# Nanobody changes against a Planctomycetia cysteine methyltransferase

The target is a cysteine methyltransferase from Planctomycetia. Its site is built mainly from helices and loops.

Target sequence: MSQLPRTDRKASHSEQPASGTLIQDAVTTAVMKLREGEVVSFGDIARKAGHPRAARAAGAILSKSGDSLPWWRVVYANGHLPPCNPSLQAERLMSEGVQLRGFRVLASPQGRFRSSQSKTDS

Starting nanobody: QVQLVESGGGLVQAGGSLRLSCAASGRTSSLKIMGWFRQAPGKEREFVAAIVLSDGITYYADSVKGRFTISRDNAKNTVYLQMNSLKPEDTAVYYCAAVPHGWMELDDPNDYDYWGQGTQVTVSS

In silico complex, binder last:
Amino acid sequence: MSQLPRTDRKASHSEQPASGTLIQDAVTTAVMKLREGEVVSFGDIARKAGHPRAARAAGAILSKSGDSLPWWRVVYANGHLPPCNPSLQAERLMSEGVQLRGFRVLASPQGRFRSSQSKTDS
Amino acid sequence: QVQLVESGGGLVQAGGSLRLSCAASGRTSSLKIMGWFRQAPGKEREFVAAIVLSDGITYYADSVKGRFTISRDNAKNTVYLQMNSLKPEDTAVYYCAAVPHGWMELDDPNDYDYWGQGTQVTVSS
Repeated sequence: MSQLPRTDRKASHSEQPASGTLIQDAVTTAVMKLREGEVVSFGDIARKAGHPRAARAAGAILSKSGDSLPWWRVVYANGHLPPCNPSLQAERLMSEGVQLRGFRVLASPQGRFRSSQSKTDS
Repeated sequence: QVQLVESGGGLVQAGGSLRLSCAASGRTSSLKIMGWFRQAPGKEREFVAAIVLSDGITYYADSVKGRFTISRDNAKNTVYLQMNSLKPEDTAVYYCAAVPHGWMELDDPNDYDYWGQGTQVTVSS
């Protein structure tokens, strides 16, 4: 059965969604939950979405999202920024407290690159 | 509409070195990432290394870090894999791969669009 068990009304004219639509919704939700200063990889998003093999799909969604999703918070697993718009991405990440060297994340307040360091002065 | 041709494979003794080349032709200006994968008989294709063509940033599988170096010559549309300190476990068909975008995981072969025919590397003990 392709219909989702939604709490809201079902459109009487709708048919079953494809499984790709379910993956897209899950990926979108996972990305929307990323907070300021939280940096993750494409694979991390796929795993958080419950579809651990869907990193390409996550990338496709982010590439088309514009600023409707916080795409700048998603990077490669080793910290390097994708070669899509790395200058803008770095600027946004730095404004969120992420430490970079060139186009590589070294440390971030949250996520995959979280530093254990904490200081009493801000 | 990109063709990738690998070369440089062969038979080498353990501890030896080999350099693979991958020449790209066709609509190469659209490519953003090129990389190397390998596949031993009966095993899944595994990531070896990748390079971002615009700035030369590189990525390596843990099993080859410190022994293999990926590099590029953008004027020749060619990437290289320098393989040093070779082990019998490195025996495989090595494939060049490429993709015209960067929205992906670099180590997943399903995320790459273009593939070469492969070149055999055999490391004897």

The target's helices present Phe42, Arg56 and Trp71, and its loops present Ser41, Tyr76 and Pro83. Numbering runs sequentially along each chain, without an antibody scheme. None of these nanobodies has been made or assayed, so all structures and outcomes are predictions. Each mutant is built on the best design so far, the incumbent, and compared with it.

## K32H/Y59R

In CDR1, Lys32 hydrogen-bonds to the target's Pro83 backbone, while Tyr59 in CDR2 lies against target Tyr76, Asn78 and His80. The mutant scores below the incumbent and is dropped. It has no reliable pose, though losing lysine's reach or tyrosine's flat ring could be responsible.

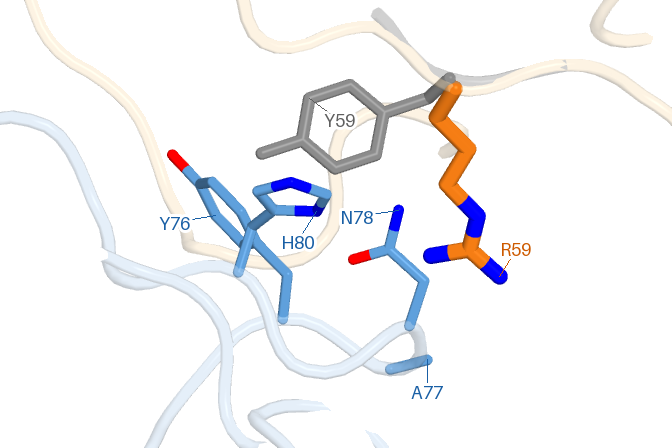
Y59R is overlaid on the earlier pose, with the old side chain gray, the new one orange, and target Tyr76, Asn78 and His80 blue. Only one of the repeated predictions is pictured each time, with dashes for its possible hydrogen bonds; the text counts only contacts that most of the models share.

## D55Y/E105L/D111E

Asp55 in CDR2 has no steady contact. In CDR3, Glu105 touches target Phe42, Gly43 and Ala55 and hydrogen-bonds to the Gly43 backbone, while Asp111 rests on target Arg56 and bonds to it through its own backbone. This combination scores below the incumbent. Its placement is uncertain, but leucine's inability to form a side-chain hydrogen bond is a plausible cost.

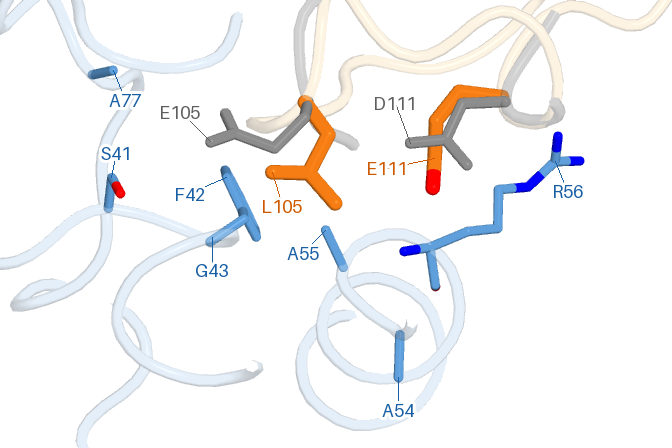
E105L and D111E are overlaid on the earlier pose near target Phe42, Gly43 and Arg56.

## G102V/M104F

The backbone of CDR3's Gly102 hydrogen-bonds to target Tyr76, and nearby Met104 only grazes target Phe42 and Tyr76. Scoring far above the incumbent, this mutant replaces it.

Val102 keeps the backbone bond and adds contact with target Pro83, while Phe104 settles against Tyr76. The binder's Glu105 gains bonds to the backbones of target Phe42 and Ala77, although CDR2 loses some contact with target His80 and Asn78. Covering the target's rings with nonpolar side chains probably seats CDR3 better, but neither change can be credited alone.

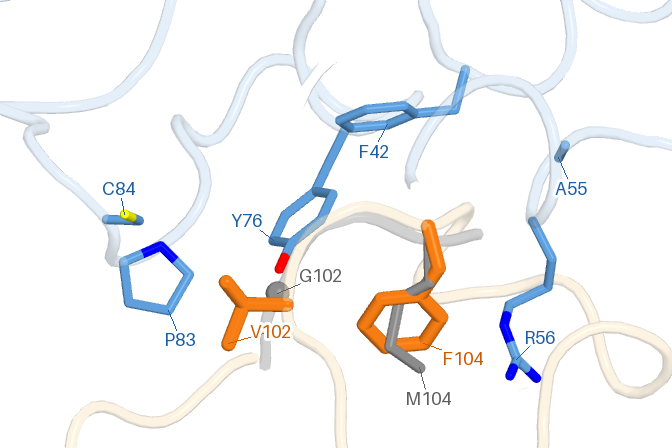
G102V and M104F are shown with target Phe42, Tyr76 and Pro83.

## V52T/L106I

Val52 in CDR2 rests on target Pro83, and Leu106 in CDR3 on target Tyr76. The pair scores far below the incumbent. Both new residues keep the same partners, so the contacts do not explain the drop.

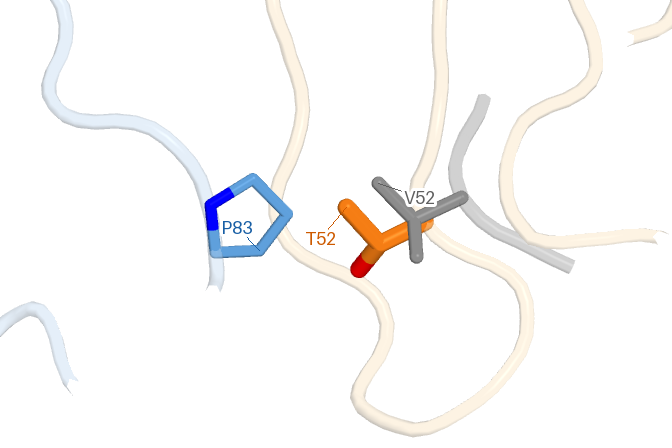
V52T is shown beside target Pro83.

## D111S/D113N

Both CDR3 aspartates hold target Arg56, Asp111 by packing and a backbone hydrogen bond, Asp113 by a salt bridge. The mutant scores far below the incumbent. Ser111 and Asn113 merely brush the arginine, which suggests that negative charge helps keep this stretch against it.

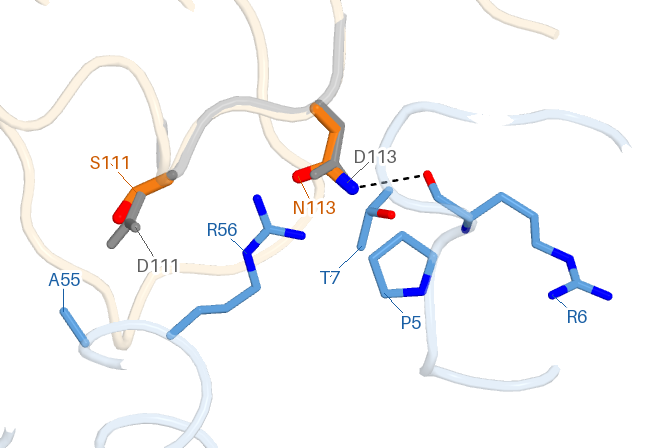
D111S and D113N appear near target Ala55 and Arg56, with the old binder overlaid on the new pose.

## V99Y/E105Q

In CDR3, Val99 grazes target Arg56, while Glu105 hydrogen-bonds to target Ser41 and the backbones of Phe42, Gly43 and Ala77. The result scores far below the incumbent, and no dependable pose emerges. Glutamine keeps glutamate's size but lacks the charge that suits a cluster of hydrogen-bond donors. That may be the cause, though the tyrosine could also crowd the loop.

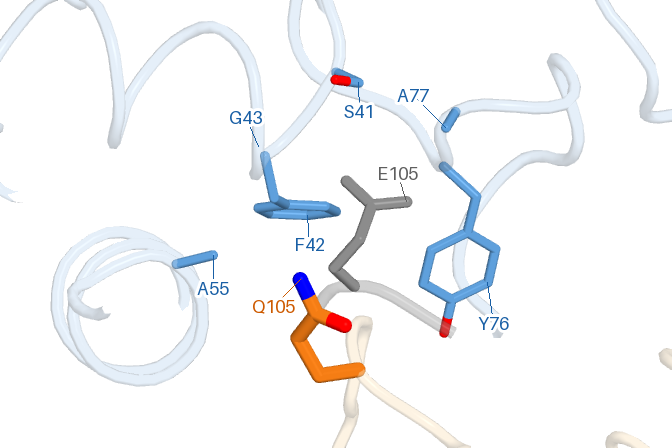
E105Q is shown among target Ser41, Phe42, Gly43 and Ala77.

## H101T/D107E

His101 in CDR3 lies against target Arg56 and hydrogen-bonds to it, while Asp107 in the same loop scarcely reaches target Ala77. This mutant scores above the incumbent, and both changes carry forward. Thr101 still touches Arg56 without the bond, and Glu107 forms a hydrogen bond to target Asn78. Either glutamate's extra reach or a smaller neighbor for the arginine could account for the gain.

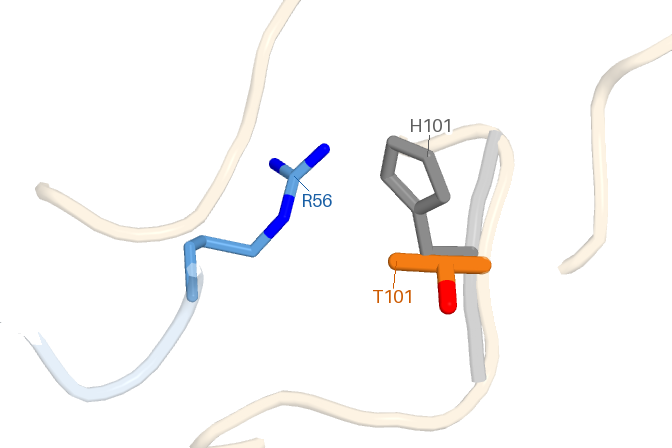
H101T is shown beside target Arg56.

## I33T/E105Y

Ile33 in CDR1 only skims target Tyr76, whereas the binder's Glu105 bonds to target Ser41 and the surrounding backbone. Together the changes score far below the incumbent. The pose is unresolved; a bulky phenol probably cannot replace a carboxylate in this polar niche.

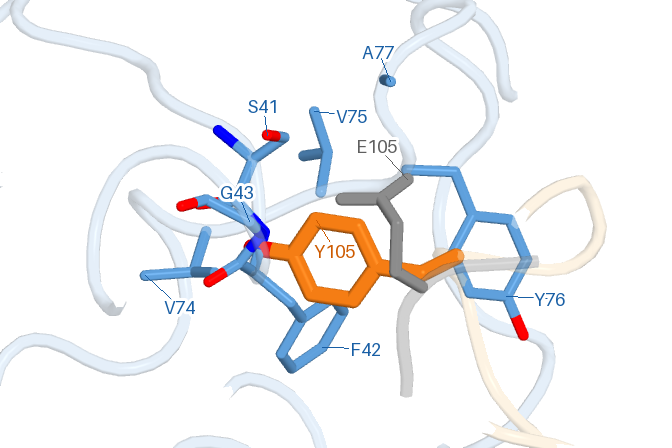
E105Y is overlaid on the earlier pose among target Ser41, Phe42, Gly43 and Ala77.

## V99Q/L106Y

Within CDR3, Val99 has marginal contact with target Arg56, and Leu106 leans on target Tyr76. The mutant scores far below the incumbent. Gln99 stays marginal, while Tyr106 keeps the Tyr76 contact and hydrogen-bonds to target Asn78. However, binder Thr101, Val102 and Phe104 lose their packing against target Arg56, Cys84 and Tyr76, respectively. The new bond seems to come at the expense of the loop's overall fit.

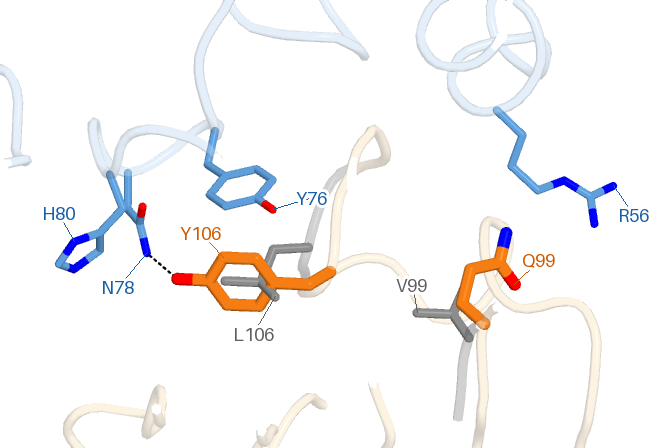
L106Y and V99Q are shown with target Arg56, Tyr76 and Asn78.

## S54R/D55T/E107N

Ser54 and Asp55 in CDR2 have no steady partners, and Glu107 in CDR3 hydrogen-bonds to target Asn78. This set scores above the incumbent and takes its place.

None of the new residues contacts the target steadily, so the Asn78 bond appears dispensable. Elsewhere, binder Tyr59 gains a hydrogen bond to the target's Leu81 backbone, and framework Asp62 forms a salt bridge with target Arg104, while binder Val102 leaves target Cys84. The benefit may be indirect, through a small shift in seating, and cannot be assigned to one change.

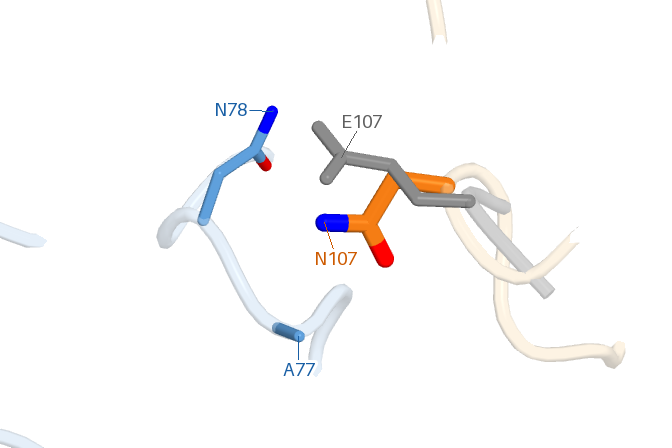
E107N is shown near target Ala77 and Asn78.

## I33T/T101V/F104S

The binder's Ile33 grazes target Tyr76, its Phe104 presses on that same ring, and its Thr101 touches target Arg56. With all three changed, the design scores far below the incumbent. It cannot be placed with confidence. Trading the phenyl ring for a small hydroxyl probably uncovers Tyr76, though the other changes may contribute.

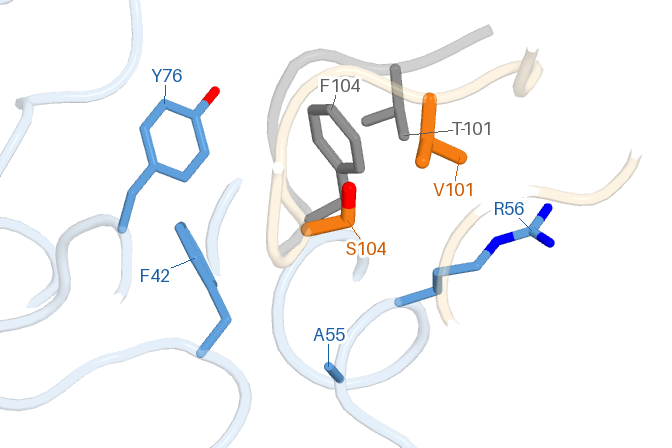
F104S and T101V are shown with target Phe42, Arg56 and Tyr76.

## F104H/D111L

In CDR3, Phe104 covers target Tyr76, while Asp111 lies along target Arg56 and makes a backbone bond to it. The mutant scores far below the incumbent. His104 now contacts Arg56, Leu111 moves to target Ala55 without the bond, and binder Trp103 loses contact with target Trp71. The disturbance appears to spread beyond the changed positions.

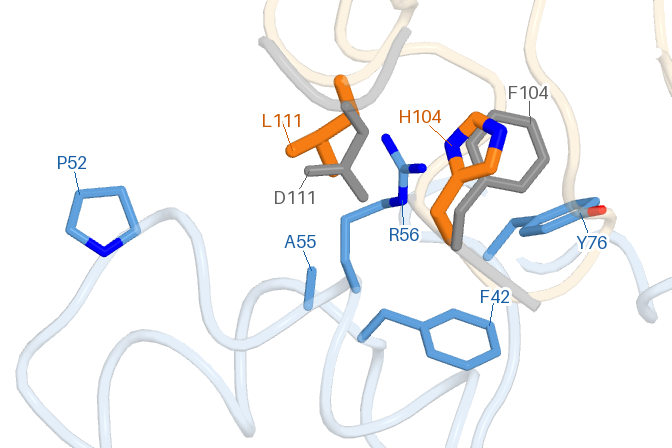
D111L and F104H are shown with target Ala55, Arg56 and Tyr76.

## I57V/P100R/E105W

Ile57 in CDR2 and Pro100 in CDR3 lightly brush target Pro83 and Arg56, respectively, while binder Glu105 holds its hydrogen bonds around target Ser41. This combination scores far below the incumbent and yields no trustworthy pose. Tryptophan is probably too large for glutamate's niche, and Arg100 could both loosen the loop and repel target Arg56.

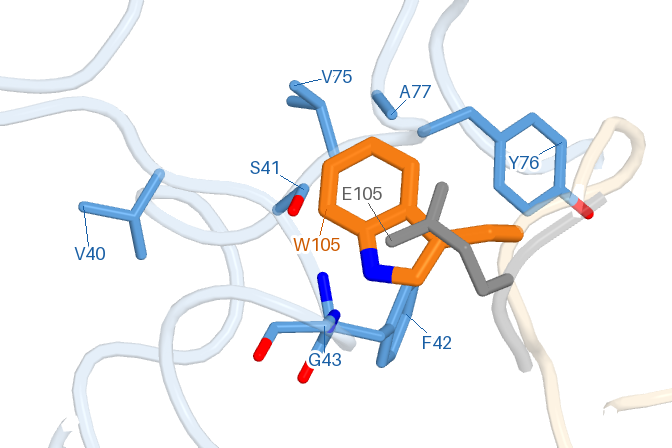
E105W is overlaid on the earlier pose among target Ser41, Phe42, Gly43 and Ala77.

## L106N/D111F

The binder's Leu106 sits against target Tyr76, and its Asp111 engages target Arg56. The pair scores far below the incumbent. No clear pose is available, but the likely costs are a lost nonpolar contact at the tyrosine and a lost negative charge near the arginine.

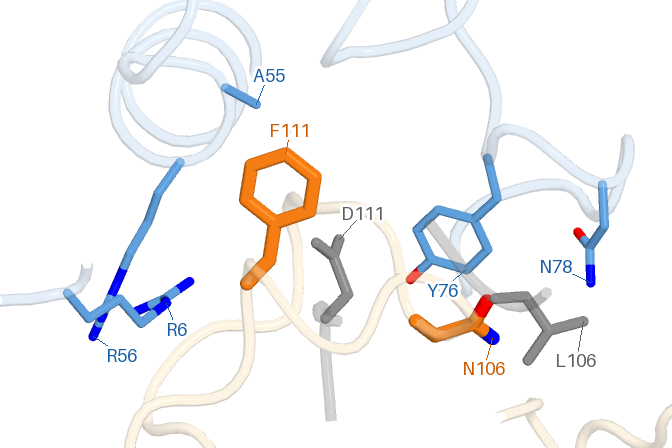
D111F and L106N are shown with target Arg56, Tyr76 and Asn78.

## T101D/V102G/F104L

Along CDR3, Thr101 touches target Arg56, Val102 meets target Pro83 and bonds through its backbone to Tyr76, and Phe104 rests on that tyrosine. The mutant scores far below the incumbent. Asp101 finds no steady partner, Gly102 keeps the bond but loses Pro83, and Leu104 turns to Arg56. The loss of nonpolar cover on the two rings is a likely cause, and placing an acid near Arg56 evidently does not guarantee a salt bridge.

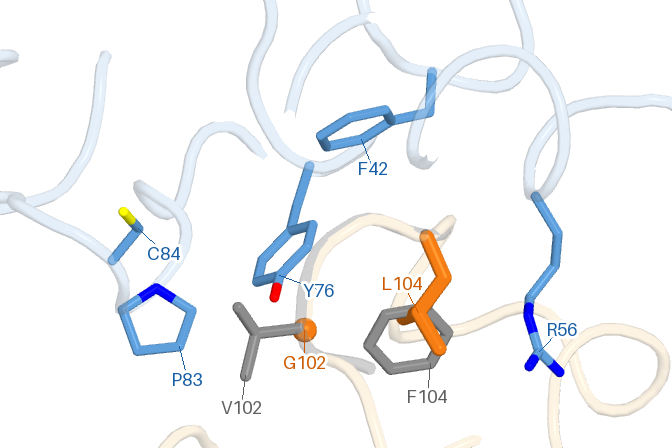
V102G and F104L are shown with target Arg56, Tyr76 and Pro83.

## S54R/D55T/H101T/G102V/M104F/D107N

The best design carries these changes. It scores far above the starting nanobody, and its interface is predicted with confidence.

Final sequence: QVQLVESGGGLVQAGGSLRLSCAASGRTSSLKIMGWFRQAPGKEREFVAAIVLRTGITYYADSVKGRFTISRDNAKNTVYLQMNSLKPEDTAVYYCAAVPTVWFELNDPNDYDYWGQGTQVTVSS

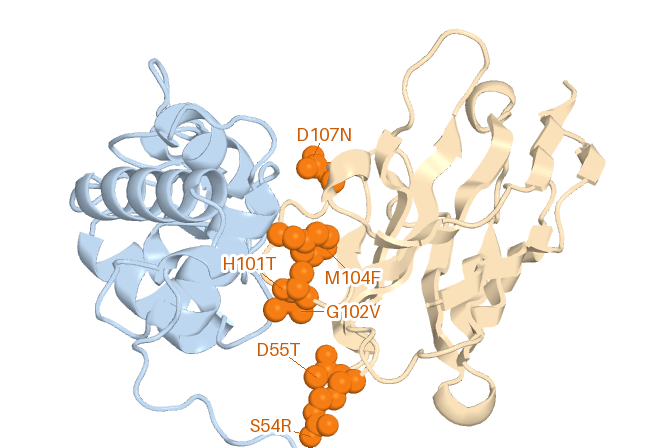
The final complex has the target in pale blue and the binder in pale orange, with side chains that differ from the start as orange spheres.

## What this target wants

The predictions favor an interface carried by CDR3, with a compact nonpolar valine at binder position 102 against target Pro83, and phenylalanine at 104 and leucine at 106 against target Tyr76. Binder Trp103 nestles among target Phe42, Gly59, Leu62, Ser63, Trp71 and Cys84. It is never changed, so its importance is inferred from contacts alone.

They also favor precisely placed acids: Glu105 for target Ser41 and the nearby backbone, and Asp111 and Asp113 for target Arg56, with binder Thr101 alongside. Outside CDR3, binder Val52 and Tyr59 rest on the target's loop and Asp62 pairs with target Arg104, although framework Lys65 leaves a like charge near that arginine.

The predictions disfavor mutants that replace the acids at 105, 111 or 113, shrink Phe104, or exchange Leu106 even for isoleucine, with the caution that each of these changes comes with others. Binder positions 54, 55 and 107 need no steady target contact and appear to offer the most room for variation.